Binder design against a DUF1810 family protein from Emiliania huxleyi

A tryptophan on a helix, with a cysteine in the loop just before it, is the most distinctive feature of this site. The target is a DUF1810 family protein from Emiliania huxleyi, and the binder is a 66-residue minibinder. Structures and outcomes alike are computed, not measured: binding effects were judged in silico, from a model's own scoring of the interface.

Target sequence: MRQTTLRGITGAARSGPASPTRAAADPHDMQRFASKQALDHDRAVRELKDGRKAGCWSWWIFPTPPFIRNGERVGSPINQVYELADDAEGLAYLLFRDGQLRSNYLAVLDAMSGSLEEGVEPRRLLGIDVPRAVASVRYFSHLATLGDGDEALRDGCERALGLLVPDDSADAGGGGGRQQKRAHPG

Starting design: MFEELFKETKEIVKKKGDEDLEDHLMILKNSYINLLKSDDSEETKKEYYEDLVFRLKEFKKALEEQ

Predicted complex (target, then binder):
């Protein structure tokens, strides 16, 4: 089969440097999430539906705000790459490519919540990544209140949070147990 | 480095005798074991390893501040 090269598709490469074009079209670099999700989204959804995360995909599947401790931004270098620095970046995430990342996030919420509703424990489902998932869903719940609101995202986040952090009785380390302000992943 | 840091942190957790802390430590260990078995690219595994080390350092620091 005769297929055109990527050069034939990428007319944008003909003159300007890629950085200025990318900055104008994707000023917050949401492409960093889209690239990883193109590889990992289907696997992440499958593993969540199967009741156990096995792959190394949490950073770009559960984006979080920056983690601040004692006035200092904390987190490993890879955590910081996939942080959403402020609400402008969070909204850019939700709007990227006509809601592509938003649609993926909703599918992740549904897969995760489904397994949790079937009785899979958060620690069994997500292991060390429970705090990241909680921080991410709390942040996206916040984002769902911005502008005109986002009812589907709000409802999906509320469903997931109720399952991840049942407030009534479970403080046995699933949410940290010492300082609950550690809802930021490491 | 993870293994040395883990041994140091385990001694602190052992002295505390708190089952929640022991559970958290075991989750870190299991995540490390799963990383060693993972099919992910070497670049991704390296990043995950560094993140596990970071998390273990933060856990140890929090224990020492108590």
């Amino acid at each position: 089969m005769r297929q055109t090269t990527l050069r034939g598709i990428t007319g944008a490469a003909r003159s300007g440097p890629a950085s200025p074009t990318r900055a104008a079209a994707d000023p917050h670099d949401m492409q960093r999430f889209a690239s990883k999700q193109a590889l990992d989204h289907d696997r992440a959804v499958r593993e969540l539906k199967d009741g156990r995360k096995a792959g190394c995909w949490s950073w770009w599947i559960f984006p979080t705000p920056p983690f601040i401790r004692n006035g200092e931004r904390v987190g490993s270098p890879i955590n910081q790459v996939y942080e959403l620095a402020d609400d402008a970046e969070g909204l850019a995430y939700l709007l990227f490519r006509d809601g592509q990342l938003r649609s993926n996030y909703l599918a992740v919420l549904d897969a995760m919540s489904g397994s949790l509703e079937e009785g899979v424990e958060p620690r069994r489902l997500l292991g060390i990544d429970v705090p990241r998932a909680v921080a991410s869903v709390r942040y996206f719940s916040h984002l769902a209140t911005l502008g005109d609101g986002d009812e589907a995202l709000r409802d999906g986040c509320e469903r997931a949070l109720g399952l991840l952090v049942p407030d009534d009785s479970a403080d046995a380390g699933g949410g940290g147990g010492r300082q609950q302000k550690r809802a930021h992943p490491g | 480095m993870f293994e040395e840091l883990f041994k140091e942190t385990k001694e602190i957790v052992k002295k505390k005798g708190d089952e929640d802390l022991e559970d958290h430590l075991m989750i870190l260990k299991n995540s490390y074991i799963n990383l060693l078995k993972s099919d992910d690219s070497e670049e991704t595994k390296k990043e995950y390893y560094e993140d596990l080390v970071f998390r273990l350092k933060e856990f140890k620091k929090a224990l020492e501040e108590q």

The tryptophan is the target's Trp59 and the cysteine its Cys56. Around them lie a nonpolar patch containing Ile78 and Ile128, a polar loop at Gly75 and Ser76, and scattered charges: Arg43, Arg69, Arg123 and Asp129. In the starting model, the binder met this surface with its second and third helices and the loop between them. Binder Ile27, Leu28 and Ser31, on helix 2, lay near Ile128. Binder Asp40, in the loop, faced Arg43 and Cys56. On helix 3, Tyr48 rested on Cys56 and Trp59, Phe54 covered Gly75 and Ser76, Arg55 paired with Asp129, and Glu58 paired with Arg69. Each candidate below was compared with the working design, the best found up to that point.

1. The first candidate carried two swaps on helix 3, Y48I and E58Q. It was less likely to bind, by the model, so the starting design remained the working design. Tyr48 had rested on the target's Cys56 and Trp59, while Glu58 had formed a salt bridge with the target's Arg69. The model could not place the altered side chains reliably, so their new contacts are unknown. One plausible reason is that isoleucine is wholly nonpolar and lacks tyrosine's polar end, but the pair does not show which swap mattered.

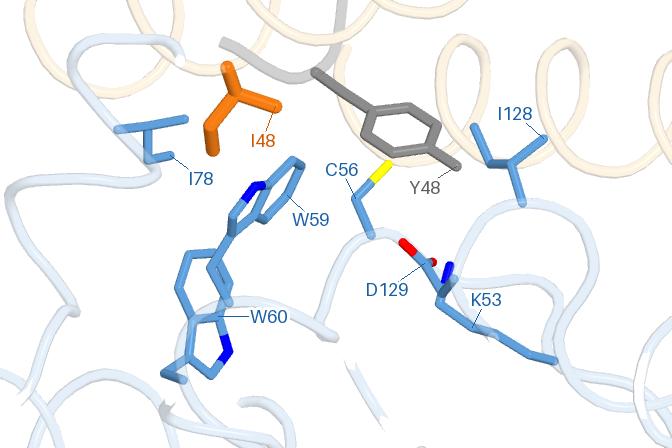
Close-up of the Y48I swap, with the old side chain in gray, the new one in orange and target residues in blue, including Cys56, Trp59 and Asp129. In every panel, a dashed line is a polar contact in that particular model; the description keeps to bonds found in a majority of the models.

2. The next candidate combined D20M, on helix 2, with E58W, on helix 3. Its predicted binding was essentially unchanged, and the working design was kept. Neither Asp20 nor Met20 held a steady contact with the target. At position 58, the salt bridge with the target's Arg69 gave way to packing of Trp58 against that same arginine. An aromatic ring can sit favorably against an arginine, which may have made up for the lost charge pair.

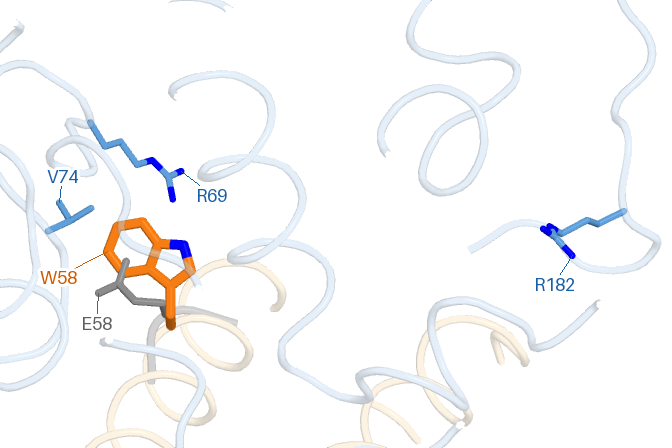
Close-up of the E58W swap near the target's Arg69, Val74 and Arg182.

3. A single swap on helix 2, D23Y, came next. This candidate was expected to reduce affinity, and it was set aside. Asp23 had made only marginal contact with the target's Arg123, and the model gave no dependable position for Tyr23. The swap removed a negative charge near a positive one, which may account for the decline.

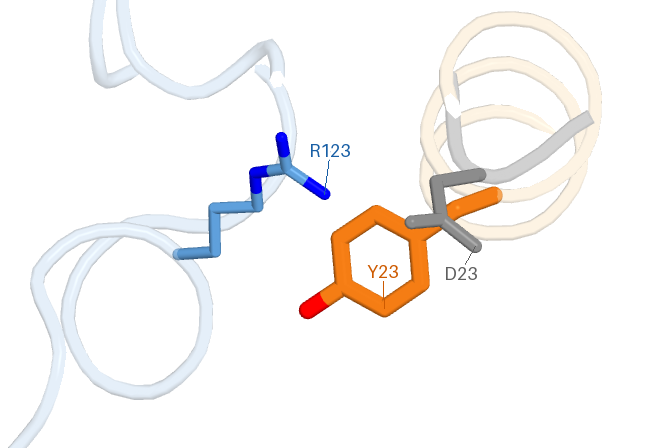
Close-up of the D23Y swap beside the target's Arg123, with the variant laid onto the earlier design's pose.

4. Three swaps were then made together: L28D on helix 2, S38D in the loop and E47V on helix 3. By the model, the candidate was less likely to bind, and the working design stood. Leu28 had packed against the target's Ile128, Ser38 had lightly touched Cys56, and Glu47 had lain against Ile78. None of the replacements was placed with confidence. A charged aspartate is a poor match for nonpolar Ile128, which may have contributed, though the three effects cannot be separated.

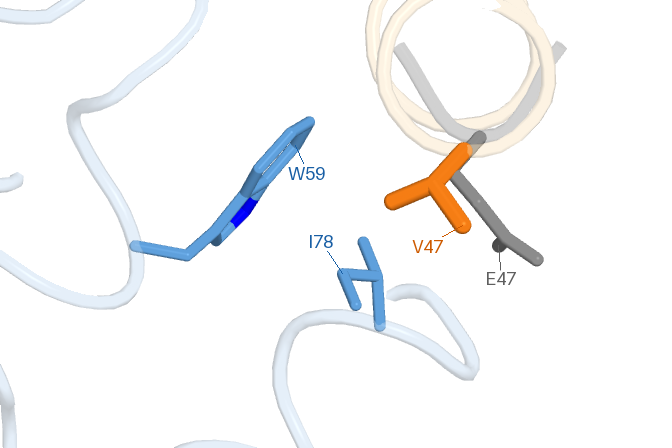
Close-up of the E47V swap near the target's Trp59 and Ile78.

5. The Y48L candidate changed position 48 alone. It, too, was expected to reduce affinity, leaving the working design as it was. The swap took away the tyrosine that had rested on the target's Cys56 and Trp59, and the contacts of Leu48 could not be modelled reliably. Leucine, like isoleucine, is purely nonpolar, so the loss of a polar end again seems a reasonable explanation. Here no second swap clouds the comparison.

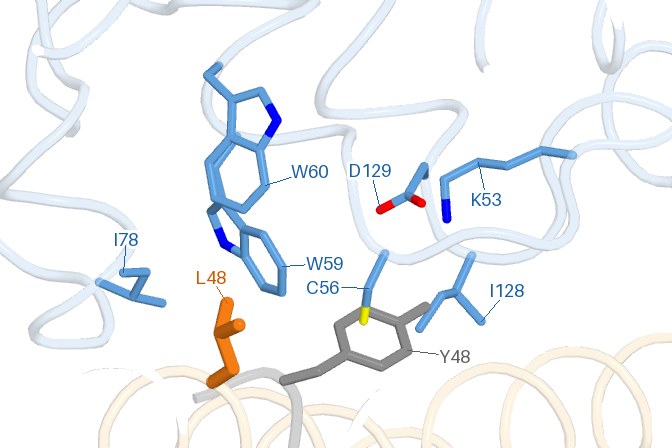
Close-up of the Y48L swap, with target residues including Lys53, Cys56, Trp59 and Asp129.

6. Two helix 2 swaps, L21T and S31A, made up the next candidate. It was more likely to bind, by the model, and became the working design. Position 21 had no steady target contact before or after. Ala31 kept the packing against the target's Ile128 that Ser31 had made, while elsewhere binder Asp51 lost a hydrogen bond to the target's Asn79. Alanine lacks serine's polar hydroxyl and so may suit isoleucine better, but the swaps were not tested apart.

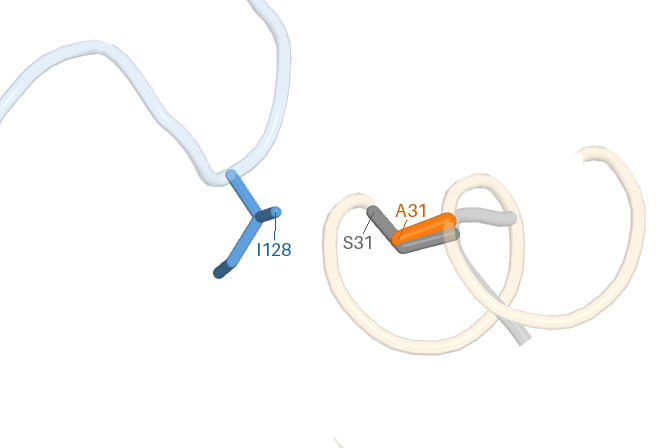
Close-up of the S31A swap against the target's Ile128.

7. D40Q altered the loop between helices 2 and 3. The candidate was less likely to bind, by the model, and was not carried forward. The binder's Asp40 had formed a salt bridge with the target's Arg43 and a hydrogen bond to the backbone of Cys56, despite lying close to the target's own Asp40. Gln40 kept the hydrogen bond and packed on Arg43, Gly55 and Cys56. Being neutral, however, it could not maintain the salt bridge, a likely cause of the drop.

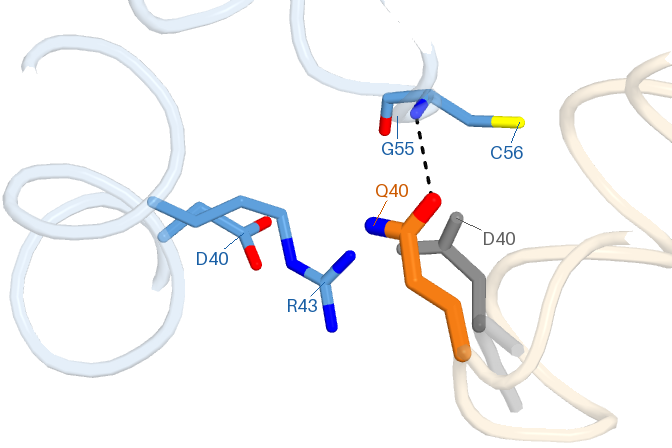
Close-up of the D40Q swap near the target's Asp40, Arg43, Gly55 and Cys56.

8. Next, A31V revisited the helix 2 position facing the target's Ile128. This candidate was far less likely to bind, by the model, and Ala31 was retained. Ala31 had packed on Ile128, whereas Val31 received no trustworthy placement. Both side chains are nonpolar, so size is the more likely problem: valine is bulkier, and there may be little room for it.

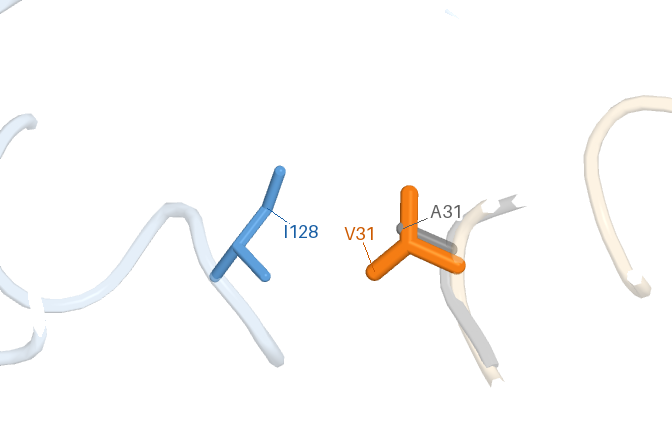
Close-up of the A31V swap facing the target's Ile128.

9. D20Q replaced a charged side chain on helix 2 with a neutral one. The candidate was expected to leave affinity about the same, and the working design did not change. Asp20 had only grazed the target's Gln179, and Gln20 made no steady contact. With so little interaction to lose, a flat result is unsurprising.

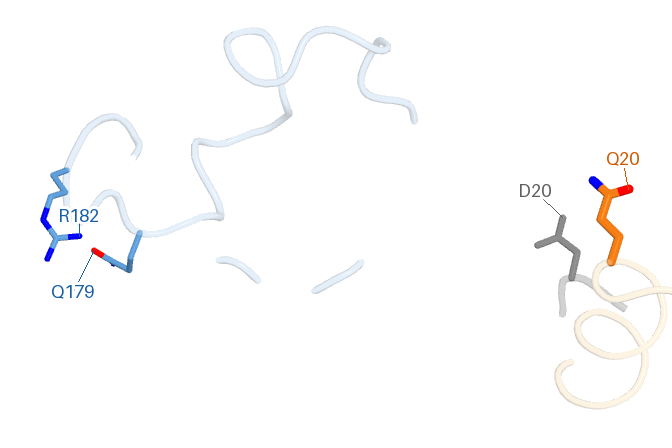
Close-up of the D20Q swap near the target's Gln179 and Arg182.

10. D20L on helix 2 was paired with R55F on helix 3. The candidate was expected to reduce affinity and was dropped. Leu20 made no steady contact. Arg55 had packed on the target's Ile128, hydrogen-bonded to its backbone and formed a salt bridge with Asp129, although Arg132 lay nearby with the same charge. Phe55 merely skimmed Arg132. Binder Asp51 gained hydrogen bonds to Trp59 and Asn79 but lost its packing on Ser76, and binder Asp39 lost a salt bridge with Arg43. Phenylalanine cannot replace arginine's charge, which probably hurt, though D20L was changed as well.

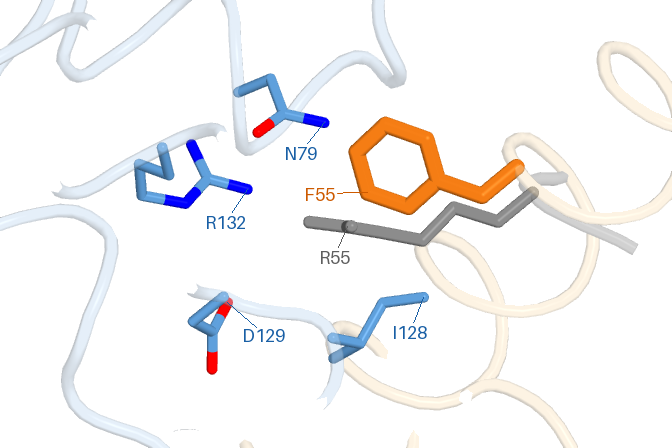
Close-up of the R55F swap near the target's Asn79, Ile128, Asp129 and Arg132.

11. I27M on helix 2 and F54Y on helix 3 were tried together. By the model, this candidate was more likely to bind, and it became the working design. Met27 still packed on the target's Arg123 and Ile128 but no longer on Gly127. Tyr54 kept Phe54's packing on Gly75 and Ser76 and added a hydrogen bond to the backbone of Gly75. Elsewhere, binder Leu28 lost its packing on Ile128, and Asp39 lost its salt bridge with Arg43. Tyrosine's hydroxyl, absent from phenylalanine, may explain the gain, but I27M could have shared in it.

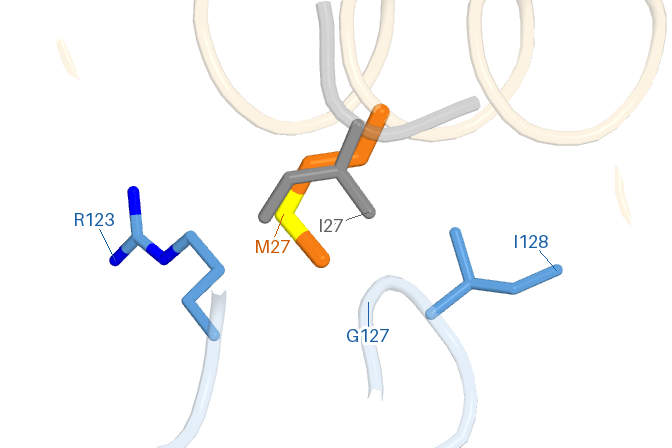
Close-up of the I27M swap near the target's Arg123, Gly127 and Ile128.

12. Three helix 3 swaps followed: T44S, Y54E and R55F. The candidate was less likely to bind, by the model, and the working design was kept. The binder also shifted on the target. Ser44, like Thr44, made only light contacts around Cys56 and Trp60. Glu54 held no steady contact, so the packing on Gly75 and Ser76 and the hydrogen bond to Gly75 were gone. Phe55 packed on Ile128, Arg182 and His184 but gave up the salt bridge with Asp129. Binder Asp20 and His24 gained contacts with Arg123, while Ala31 lost Ile128 and Asp51 lost Ser76. Losing tyrosine's ring and arginine's charge together may have outweighed the gains.

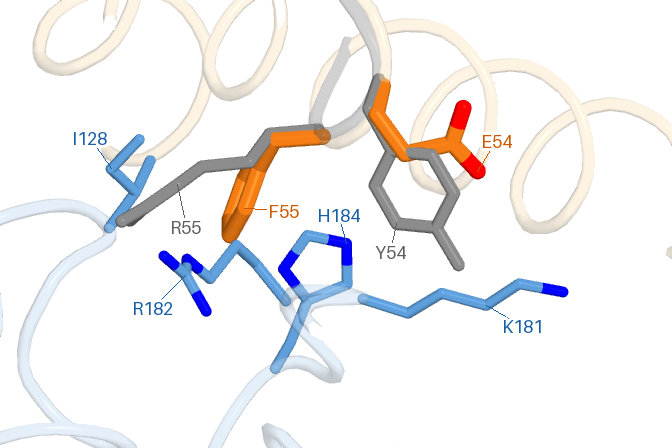
Close-up of the R55F and Y54E swaps near the target's Ile128, Lys181, Arg182 and His184, with the old binder laid onto the new pose.

13. E47D shortened an acidic side chain on helix 3. The candidate was expected to enhance affinity and was adopted as the working design. Glu47 had packed on the target's Trp59 and Ile78, and Asp47 did the same. The charge was also unchanged, so the contacts do not explain the improvement.

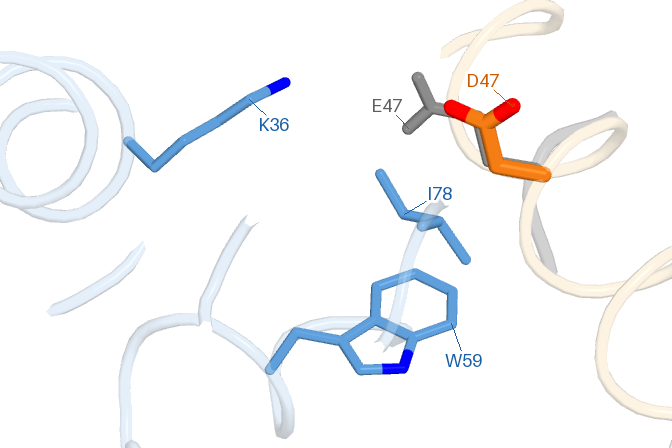
Close-up of the E47D swap near the target's Lys36, Trp59 and Ile78.

14. L35M exchanged one nonpolar side chain for another near the end of helix 2. This candidate was more likely to bind, by the model, and replaced the working design. Leu35 had just brushed the target's Cys56, while Met35 packed against it. The backbone of binder Asp39 also gained a hydrogen bond to Arg43. Methionine's longer, more flexible side chain may have helped it reach the cysteine.

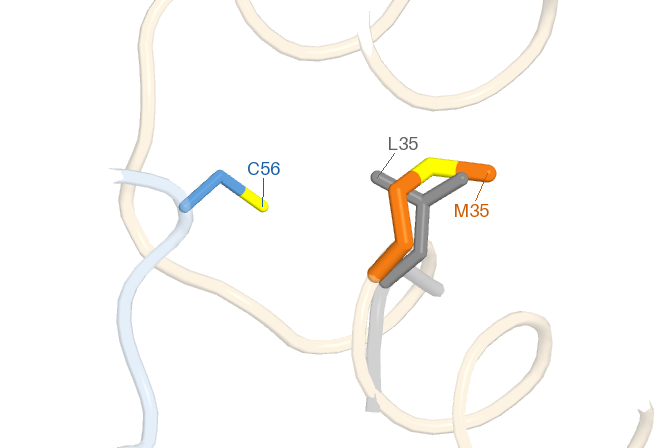
Close-up of the L35M swap beside the target's Cys56.

15. The next candidate joined L28M on helix 2, S38A in the loop and Y48R on helix 3. It was expected to enhance affinity and became the working design. Met28 packed on the target's Ile128, which Leu28 had only touched, and Ala38 kept Ser38's light contacts with Ala54 and Cys56. Arg48 retained Tyr48's packing on Cys56 and Trp59 and added a salt bridge with Asp129, although Lys53, also positive, lay close. Met35 lost its packing on Cys56, and Arg55 no longer sat close to Arg132. The new charge pair is a plausible source of the gain, but the three swaps were not separated.

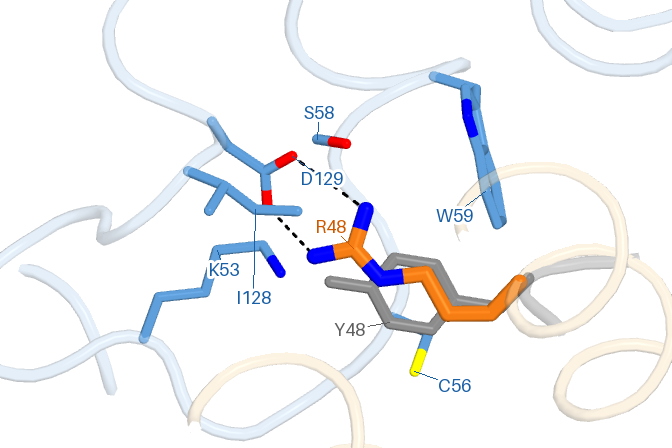
Close-up of the Y48R swap, with target residues including Lys53, Cys56, Trp59 and Asp129.

The candidate from trial 15 was the best overall and, by the model, far more likely to bind than the starting design.

Final design: MFEELFKETKEIVKKKGDEDTEDHLMMMKNAYINMLKADDSEETKKDRYEDLVYRLKEFKKALEEQ

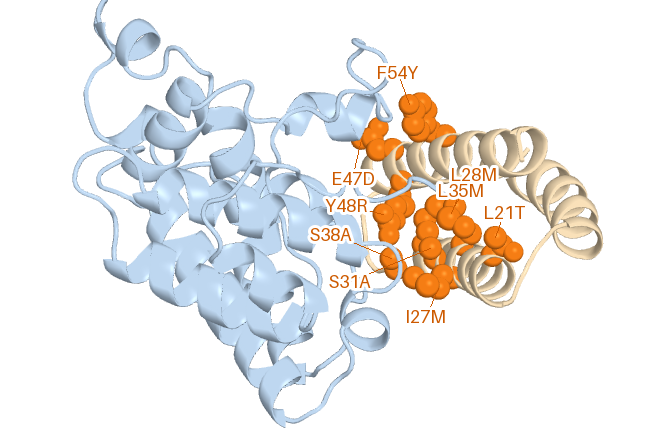
The whole final complex, with the target in pale blue, the binder in pale orange and the side chains that differ from the start shown as orange spheres.

For this target, the predictions favor a binder that matches both its nonpolar patches and its charges. Facing Ile128, they favor a small alanine at position 31, where valine fared far worse, and nonpolar side chains at 27 and 28. Methionine at both belonged to improved candidates, though never alone. Near Cys56 and Trp59, position 48 appears to need reach and a polar or charged end: leucine alone and isoleucine in a pair were both predicted to be weaker, while arginine arrived in an improved trio. Methionine at 35 was favored on its own.

Among the charges, aspartate at 40 suits Arg43, and the neutral glutamine was predicted to be weaker. Arginine at 55 suits Asp129, and both candidates with phenylalanine there did worse, though each carried other swaps. Aspartate at 23, near Arg123, was favored over tyrosine. Tyrosine at 54 suits the Gly75 and Ser76 loop, with the same caution about combined swaps. Aspartate at 47 was favored over glutamate for reasons the contacts do not reveal. Position 58 looks more tolerant: glutamate pairs with Arg69, yet tryptophan, tested alongside D20M, left the prediction unchanged. Position 20 seems to offer little to gain. The main things to avoid are extra bulk at 31, purely aliphatic side chains at 48 and the loss of charges that already have partners at 40 and, probably, 55.